Biochemist: The target is protein GrpE from a Chloroflexota bacterium: MTTSLKGRIENLEQEVQRLQGEADEASNRYVRLAADFENYKKRARQEQADTIQFANAELLTRLLPVLDNFHRLLETAPAGVDESWLKGARLTLQQLEDVLAALGVKEIDAVGQPFDPSMHEAIGHEDSDEHPENTVVAELRKGYRLNDRVVRPALVRVARPVGG

The starting nanobody, numbered sequentially, is: QVQLQESGGGLVQAGGSLRLSCAVSGIISSIYDMYWYRQAPGKQRELVAIILASGEAFYADSAKGRFTISRDNTKNTVYLQMDNLKPEDTAVYYCNANRFFGTYWGQGTQVTVSS

The two are predicted to dock like this:
Amino acid sequence: MTTSLKGRIENLEQEVQRLQGEADEASNRYVRLAADFENYKKRARQEQADTIQFANAELLTRLLPVLDNFHRLLETAPAGVDESWLKGARLTLQQLEDVLAALGVKEIDAVGQPFDPSMHEAIGHEDSDEHPENTVVAELRKGYRLNDRVVRPALVRVARPVGG
Amino acid sequence: QVQLQESGGGLVQAGGSLRLSCAVSGIISSIYDMYWYRQAPGKQRELVAIILASGEAFYADSAKGRFTISRDNTKNTVYLQMDNLKPEDTAVYYCNANRFFGTYWGQGTQVTVSS
Repeated sequence: MTTSLKGRIENLEQEVQRLQGEADEASNRYVRLAADFENYKKRARQEQADTIQFANAELLTRLLPVLDNFHRLLETAPAGVDESWLKGARLTLQQLEDVLAALGVKEIDAVGQPFDPSMHEAIGHEDSDEHPENTVVAELRKGYRLNDRVVRPALVRVARPVGG
Repeated sequence: QVQLQESGGGLVQAGGSLRLSCAVSGIISSIYDMYWYRQAPGKQRELVAIILASGEAFYADSAKGRFTISRDNTKNTVYLQMDNLKPEDTAVYYCNANRFFGTYWGQGTQVTVSS
């Protein structure tokens, strides 16, 4: 029994077309999967960056009272303290603030600035003839931001016209 | 999870006193600055008093001399003693621990001061 060569060639050609169709479908599935994976990687990197920034903000929030106490300690140093020792303590605080600055931590500018409710929180006023109304005239507690986010506003007093 | 529960509000005649409480859970409140805000109907929320982690306290002009903020670290609780109350003190009073935690406000406690 002999099968015609023309019949066998036709069968092989149909099988080639079928296999090419399957290869095209697999390629299309691969392209879609590759795109989905790239999108997943992009989202995962963003989620990781967000998680790290949130953790740094939480750590900073817990450190702020320690920073406040360090500043107060240096501001209230007794008159009899050795100046060389005090200078060493100031340099140590500066080194800590430099480390925080490298991580994106910055103090909020307060005294002398116009009051900005996104960066300052006012608690009370100070009568003043020398400053425009709503100028920050006292900083009661330092404010901080991490990158472009305010972690804690500066606690301030603002100018109020005398006689008002 | 941080939770702040205000209580102690009520109706009081002018010149009277109230003591508000803020029960704190999920954090050790003594390591944070703690705030009392109030919001009268149709007005923006305003800061009334703050107690720093150091224990130093500051007051809004409207509260100075009449209100005292304090804390009891053994109960993880912050208080606002309000004396010589005036009708203009009528508001819902809220406590809060930090601006970063302040995205969620509780129901507060209503203080109503009648003439």

Structural biologist: All the structures and binding effects we discuss are computed predictions rather than measurements.

Biochemist: The first trial is A53I+Y59N, both in the binder's CDR2. What happens?

Structural biologist: It is far less likely to bind, by the model. In the starting design, Ala53 rests against target Pro65, while Tyr59 only grazes target Ile123. A branched isoleucine may crowd the proline, but the variant has no reliable pose to show that, and either mutation could be responsible.

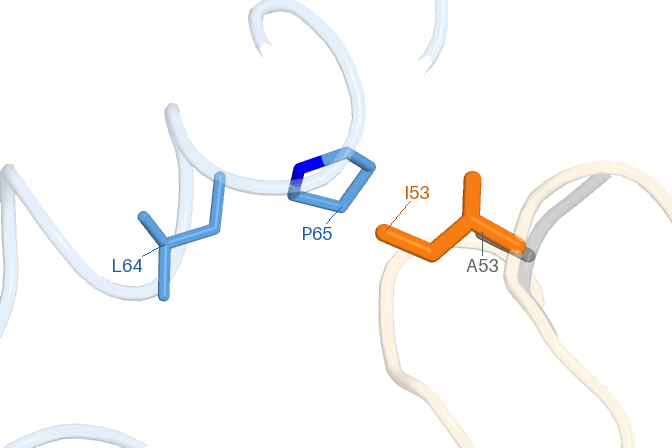
A53I overlaid on the earlier pose near target Leu64 and Pro65, with the old side chain gray, the new one orange and target residues blue. Dashes in these pictures mark polar contacts in a single prediction; the text follows the consensus of the predictions, so the two can differ.

Biochemist: What about I50A+F101Y, in CDR2 and CDR3?

Structural biologist: The pair is expected to reduce affinity sharply, and no dependable pose emerges. Binder Ile50 lies against target Leu155, so trimming it to alanine plausibly leaves a hydrophobic gap. Binder Phe101 has no steady partner to lose, though that doesn't clear its replacement.

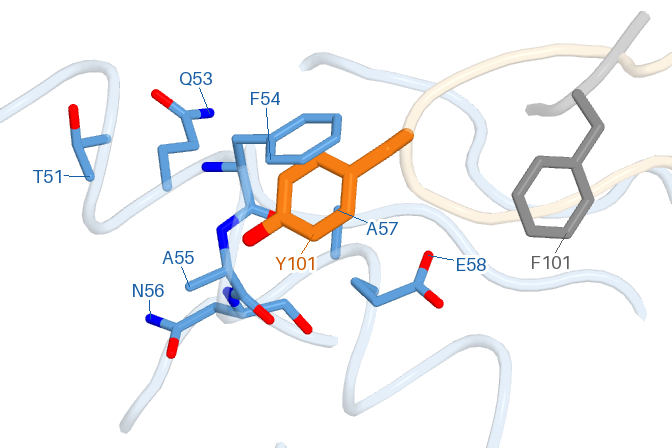
F101Y overlaid on the earlier pose near target Gln53, Phe54 and Ala57.

Biochemist: How does Y32W+Y35R fare in CDR1?

Structural biologist: Predicted affinity is about unchanged, so the starting design remains the current lead. Binder position 32 shifts its packing from target Arg62 to Thr61. Binder Arg35 trades tyrosine's hydrogen bond to target Arg141 for a salt bridge with Glu121, but sits near Arg141's like charge. Binder Asp33 also loses its bridge to target Arg152, and binder Tyr37 its hydrogen bond to Glu121. Gains and losses may cancel.

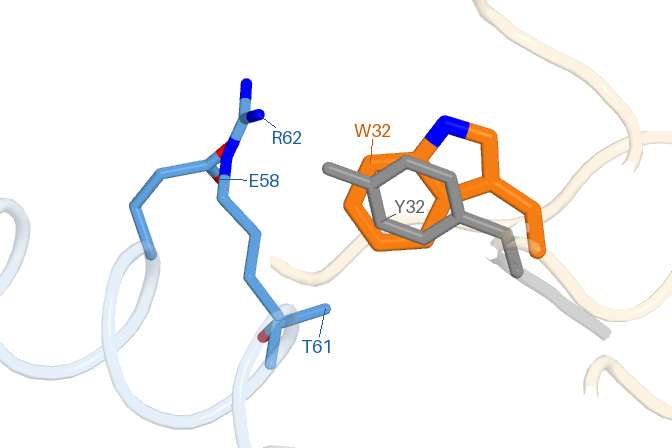
Y32W beside target Glu58, Thr61 and Arg62.

Biochemist: And Y35D+F58W?

Structural biologist: That variant is predicted to bind far more weakly and can't be placed with confidence. Aspartate may be too short to reach target Arg141 as Tyr35 does, and could repel target Glu121. In CDR2, Phe58 covers a hydrophobic patch of target Ile123, Leu140 and Leu155, where tryptophan might fit poorly.

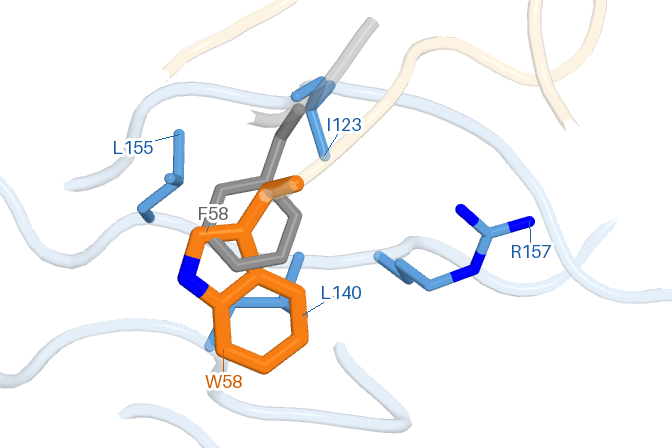
F58W among target Ile123, Leu140, Leu155 and Arg157.

Biochemist: I31D+S54N+G102L changes all three CDRs. What follows?

Structural biologist: Binding becomes much less likely, by the model, with no trustworthy pose. The old contacts don't explain it: Ile31 only brushes target Pro65, Ser54 skims target Asn69 and Arg72, and Gly102 has no consistent partner. Losing glycine might restrict CDR3's shape, but that is conjecture.

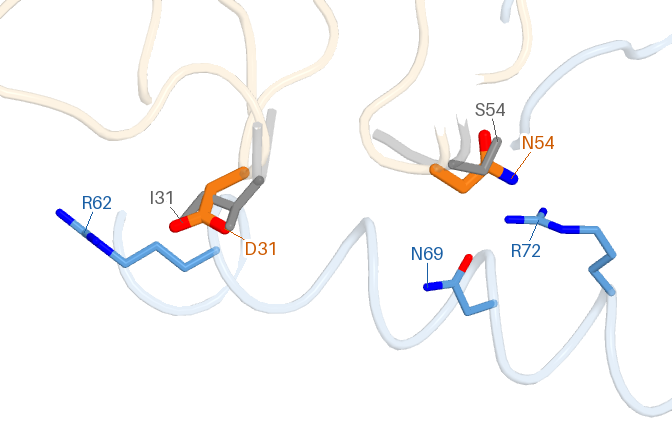
S54N and I31D overlaid on the earlier pose near target Arg62, Asn69 and Arg72.

Biochemist: What does I31W+R99M do?

Structural biologist: The modelled interaction gets weaker. Despite its size, Trp31 only grazes target Arg62 and Pro65. In CDR3, Arg99's packing against target Pro153 gives way to Met99 against target Thr61, and framework Tyr37 stops packing against target Glu121. The new hydrophobic contact apparently doesn't repay those losses.

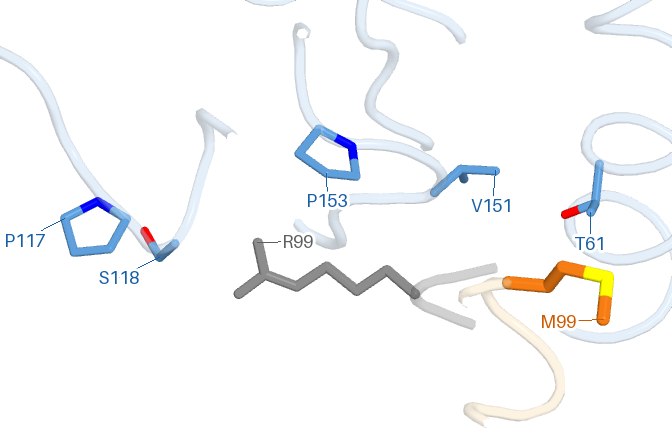
R99M near target Thr61, Val151 and Pro153.

Biochemist: F58W+Y59F keeps both positions aromatic. How does it do?

Structural biologist: It is expected to reduce affinity greatly, and the pose is unresolved. Binder Tyr59, at the fringe of target Ile123, loses only a hydroxyl, whereas Phe58 on the hydrophobic patch gains a larger ring system. Both variants containing Trp58 fare badly, suggesting that shape matters there, though neither isolates it.

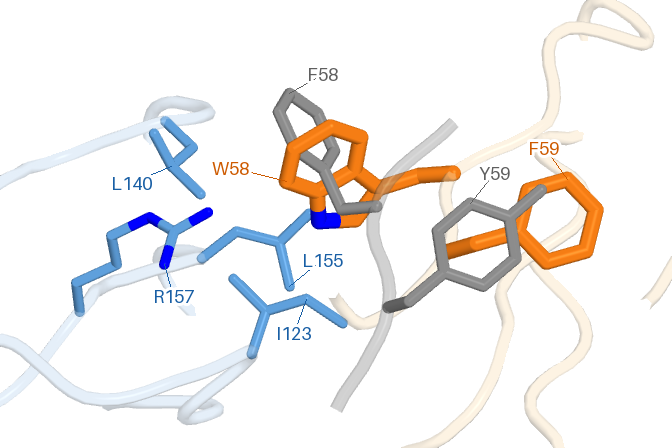
F58W and Y59F beside target Ile123, Leu140 and Leu155.

Biochemist: What about D33Q+L52Q+A53W?

Structural biologist: The modelled interaction gets much weaker. Binder Asp33 forms salt bridges with target Arg141 and Arg152, while neutral Gln33 merely leans on Arg152. Gln52 hydrogen-bonds to Arg141, which Leu52 hardly reaches, but binder Tyr35 loses its own bond there. Trp53 only skims target Pro65, and binder Phe58 leaves target Ile123 and Leu140. A new hydrogen bond from binder Tyr32 to target Glu58 seems poor compensation for the lost charge pairing and packing.

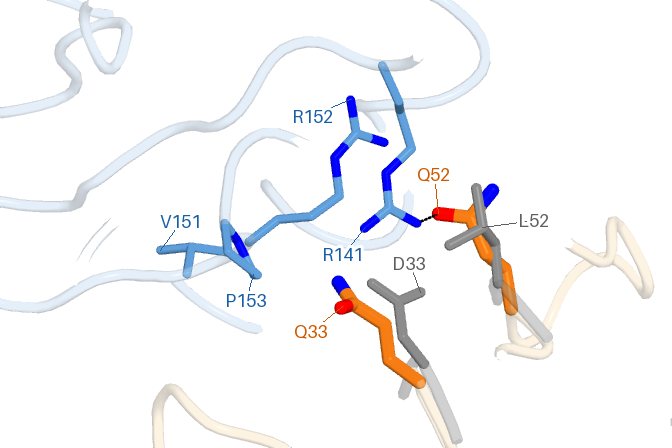
D33Q and L52Q near target Arg141 and Arg152, with the old binder overlaid on the new pose.

Biochemist: And I31D+F100G?

Structural biologist: It is predicted to bind more weakly. Glycine removes the CDR3 ring that lies against target Phe54, Ala57 and Arg149, and Asp31 finds no steady partner. Binder Arg99 and Phe101 settle against target Thr61, with Phe101 also reaching Val151, but neither takes over the vacated surface. Binder Tyr37 and Phe58 lose some packing too.

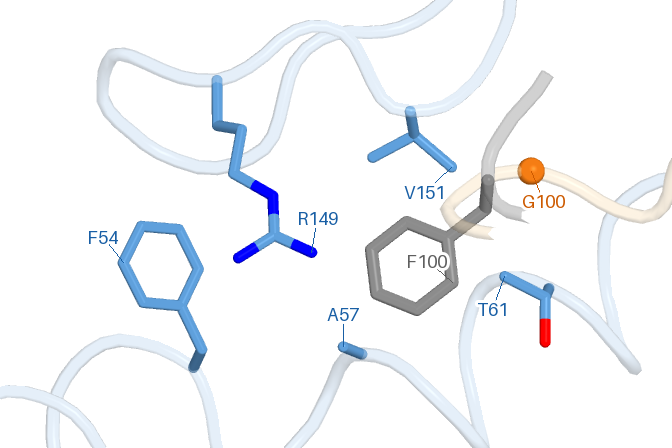
F100G beside target Phe54, Ala57 and Arg149.

Biochemist: What comes of L52E+F58M+Y59M, all in CDR2?

Structural biologist: It is far less likely to bind, by the model, so the starting design is still the current lead. Glu52 could in principle pair with target Arg141, but no reliable pose supports that. Flexible methionine may cover the target's hydrophobic patch less well than Phe58's flat ring, although the three effects can't be separated.

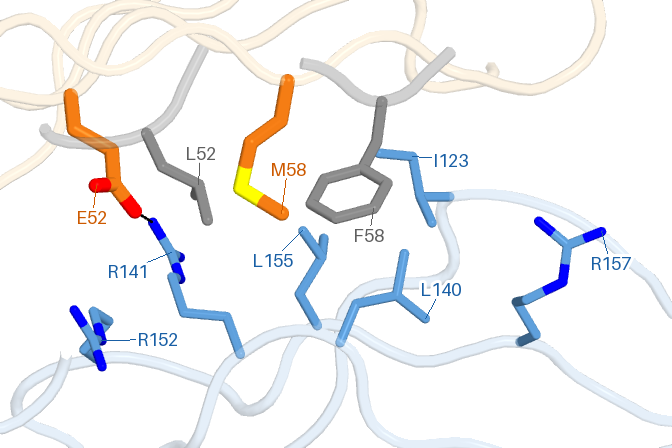
F58M and L52E near target Ile123, Leu140, Arg141 and Leu155.

Biochemist: How about A53T+F100G+F101Y?

Structural biologist: This variant is predicted to bind more tightly and becomes the current lead. Thr53 keeps alanine's contact with target Pro65. Gly100 gives up target Phe54, Ala57 and Arg149, but Tyr101 takes over that surface, adding a hydrogen bond to Arg149 and a backbone-to-backbone bond with target Val151. Glycine may give the loop the room and flexibility to place tyrosine there. F100G and F101Y each appear earlier in losing combinations, so they may need each other, though a contribution from Thr53 remains possible.

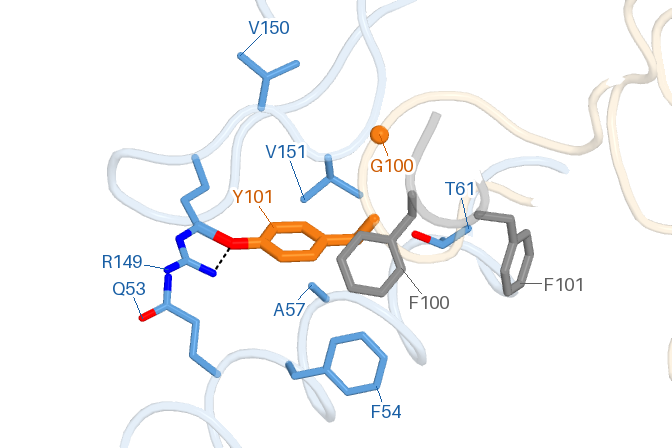
F101Y and F100G near target Phe54, Ala57, Arg149 and Val151, with the old binder overlaid on the new pose.

Biochemist: With those three carried forward, what does I28T+S54A+G102Y do?

Structural biologist: It is expected to reduce affinity severely, leaving no credible pose. Binder Ile28 and Gly102 have no steady target contacts, and Ser54 only brushes target Asn69 and Arg72, so lost contacts explain little. A bulky residue next to Tyr101 might disturb that loop.

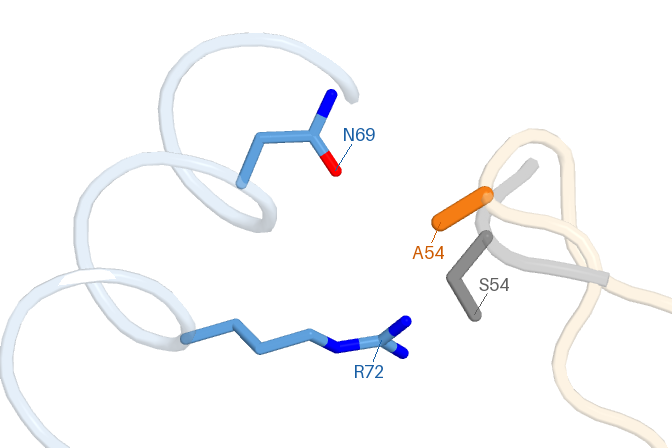
S54A beside target Asn69 and Arg72.

Biochemist: And N98R+T103S, in CDR3?

Structural biologist: The modelled interaction stays about the same, and neither mutation is kept. Asn98 hardly reaches target Thr61, whereas Arg98 forms a salt bridge with target Glu121. Position 103 has no steady contact either way. Binder Asp61 gains a bridge to target Arg157, among other additions, but Asp33 loses target Arg152 and Tyr35 loses its bond to target Arg141, perhaps offsetting the gains.

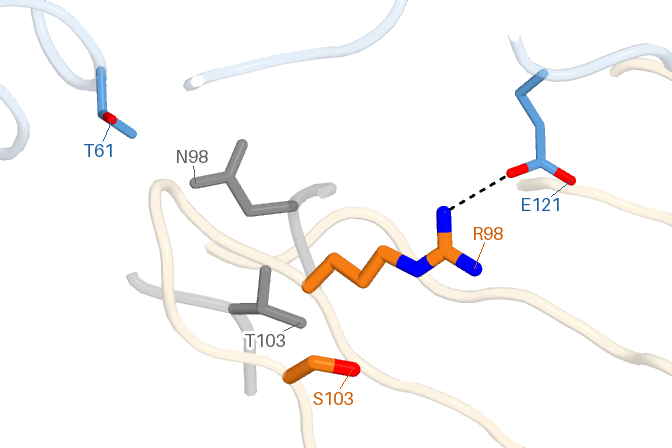
N98R and T103S with target Thr61 and Glu121.

Biochemist: What happens with I31L+Y101G?

Structural biologist: It is predicted to bind much more weakly. Gly101 retains the backbone bond to target Val151 but loses the ring's packing and the hydrogen bond to target Arg149, which suggests the backbone bond alone is insufficient. Leu31 has no steady contact, and binder Asp33 loses its bridge to target Arg152, so the missing ring may not be the whole cause.

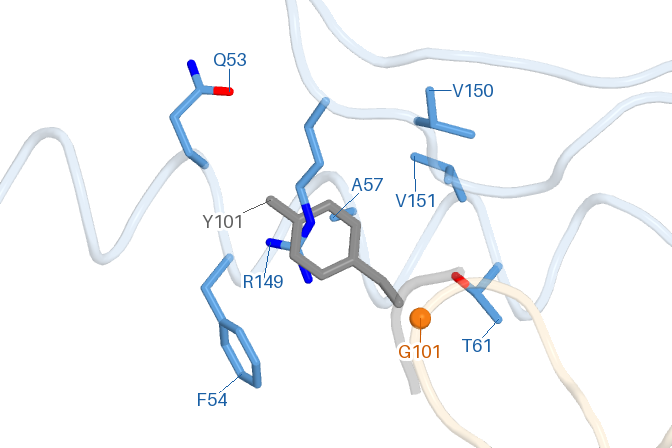
Y101G beside target Phe54, Ala57, Arg149 and Val151.

Biochemist: How does S54A+N98R compare with the current lead?

Structural biologist: It is expected to enhance affinity, and both mutations join the current lead. Arg98 again bridges to target Glu121 and now also lies against Pro153, this time without costing binder Asp33 or Tyr35 their bonds. Ala54 only grazes target Asn69. Binder Tyr32 gains a hydrogen bond to target Arg62, Arg99 meets target Glu58, and Asp61 bridges to target Arg157, while binder Phe58 and Asp61 shed some other contacts. Since N98R+T103S makes no clear difference, arginine's value seems to depend on the accompanying mutation.

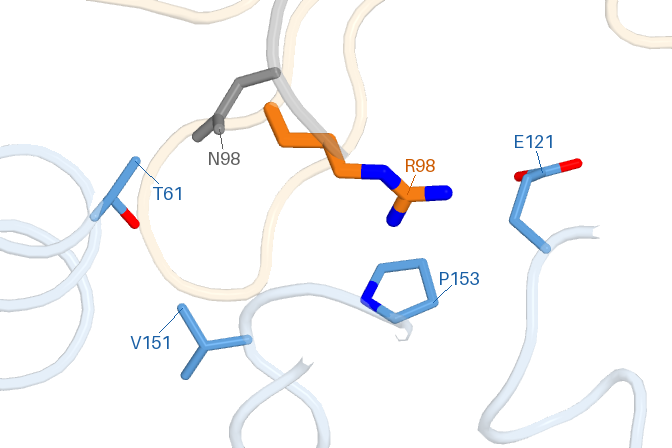
N98R near target Thr61, Glu121 and Pro153.

Biochemist: From there, what does G102Y+T103S do?

Structural biologist: The modelled interaction gets far weaker. Tyr102 only skims target Phe54 and Glu58, and Ser103 has no steady partner. Binder Tyr32 loses target Thr61 and Arg62, Asp33 loses target Arg152, and Arg99 comes near the like charge of target Arg62. The added bulk may shift the neighbouring loops.

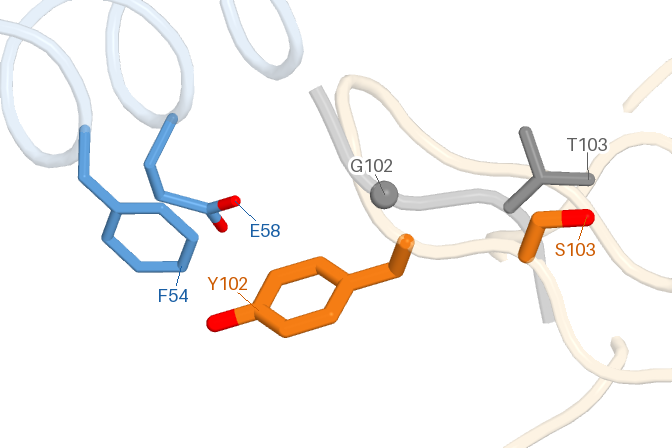
G102Y and T103S with target Phe54 and Glu58.

Biochemist: And S29V+G102Y?

Structural biologist: It is predicted to bind far more weakly. Position 29 in CDR1 has no steady contact before or after. Tyr102 does pack against target Phe54, yet the same losses at binder Tyr32 and Asp33 recur, along with Arg99's unfavorable charge neighbour. That repetition points to the shared G102Y, whose local contact seems to come at a wider cost.

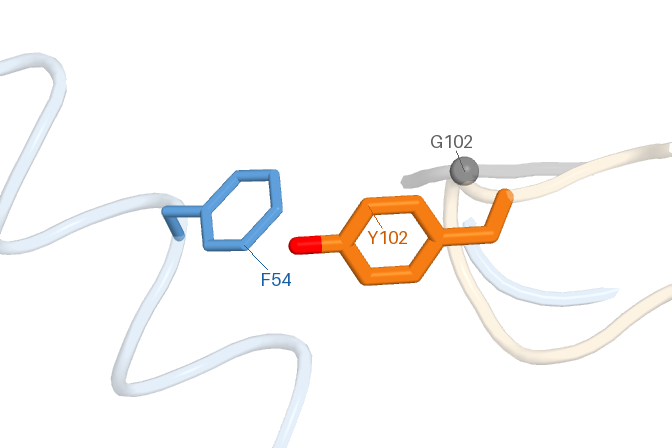
G102Y beside target Phe54.

Biochemist: Which design is best overall?

Structural biologist: The one carrying A53T+S54A+N98R+F100G+F101Y, which has a confident modelled interface and is predicted to bind far more tightly than the start: QVQLQESGGGLVQAGGSLRLSCAVSGIISSIYDMYWYRQAPGKQRELVAIILTAGEAFYADSAKGRFTISRDNTKNTVYLQMDNLKPEDTAVYYCNARRGYGTYWGQGTQVTVSS

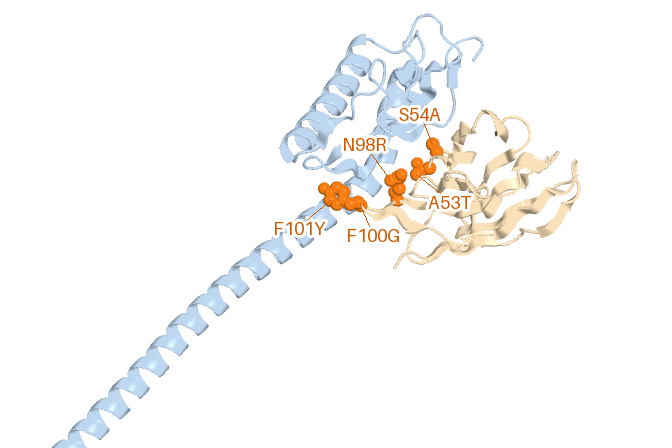
The final complex, with the target pale blue, the binder pale orange and side chains that differ from the start as orange spheres.

Biochemist: So what does this target want from a binder?

Structural biologist: The predictions favor an aromatic ring on the target surface around Phe54, Ala57 and Arg149, best supplied here by Tyr101 between two glycines. In the final model, that tyrosine also packs against target Gln53, Leu146 and Val151, with hydrogen bonds to Gln53 and the Leu146 backbone.

They also favor matched charges and polar partners: binder Asp33 with target Arg141 and Arg152, Tyr35 with target Arg141, and Tyr37 and Arg98 with target Glu121. Binder Glu56, Asp61 and Arg99 add bridges to target Arg72, Arg157 and Glu58, respectively. Hydrophobic Leu47 and Phe58 cover target Ile123, Leu140 and Leu155, Tyr32 meets target Thr61 and Arg62, and a small residue at 53 suits target Pro65.

The predictions argue against bulk at binder positions 53 and 102, neutralizing Asp33, shrinking Ile50, replacing Ile31 or Phe58, and removing the CDR3 ring without another to take its place. Every trial combines mutations, so these preferences for single positions remain inferences.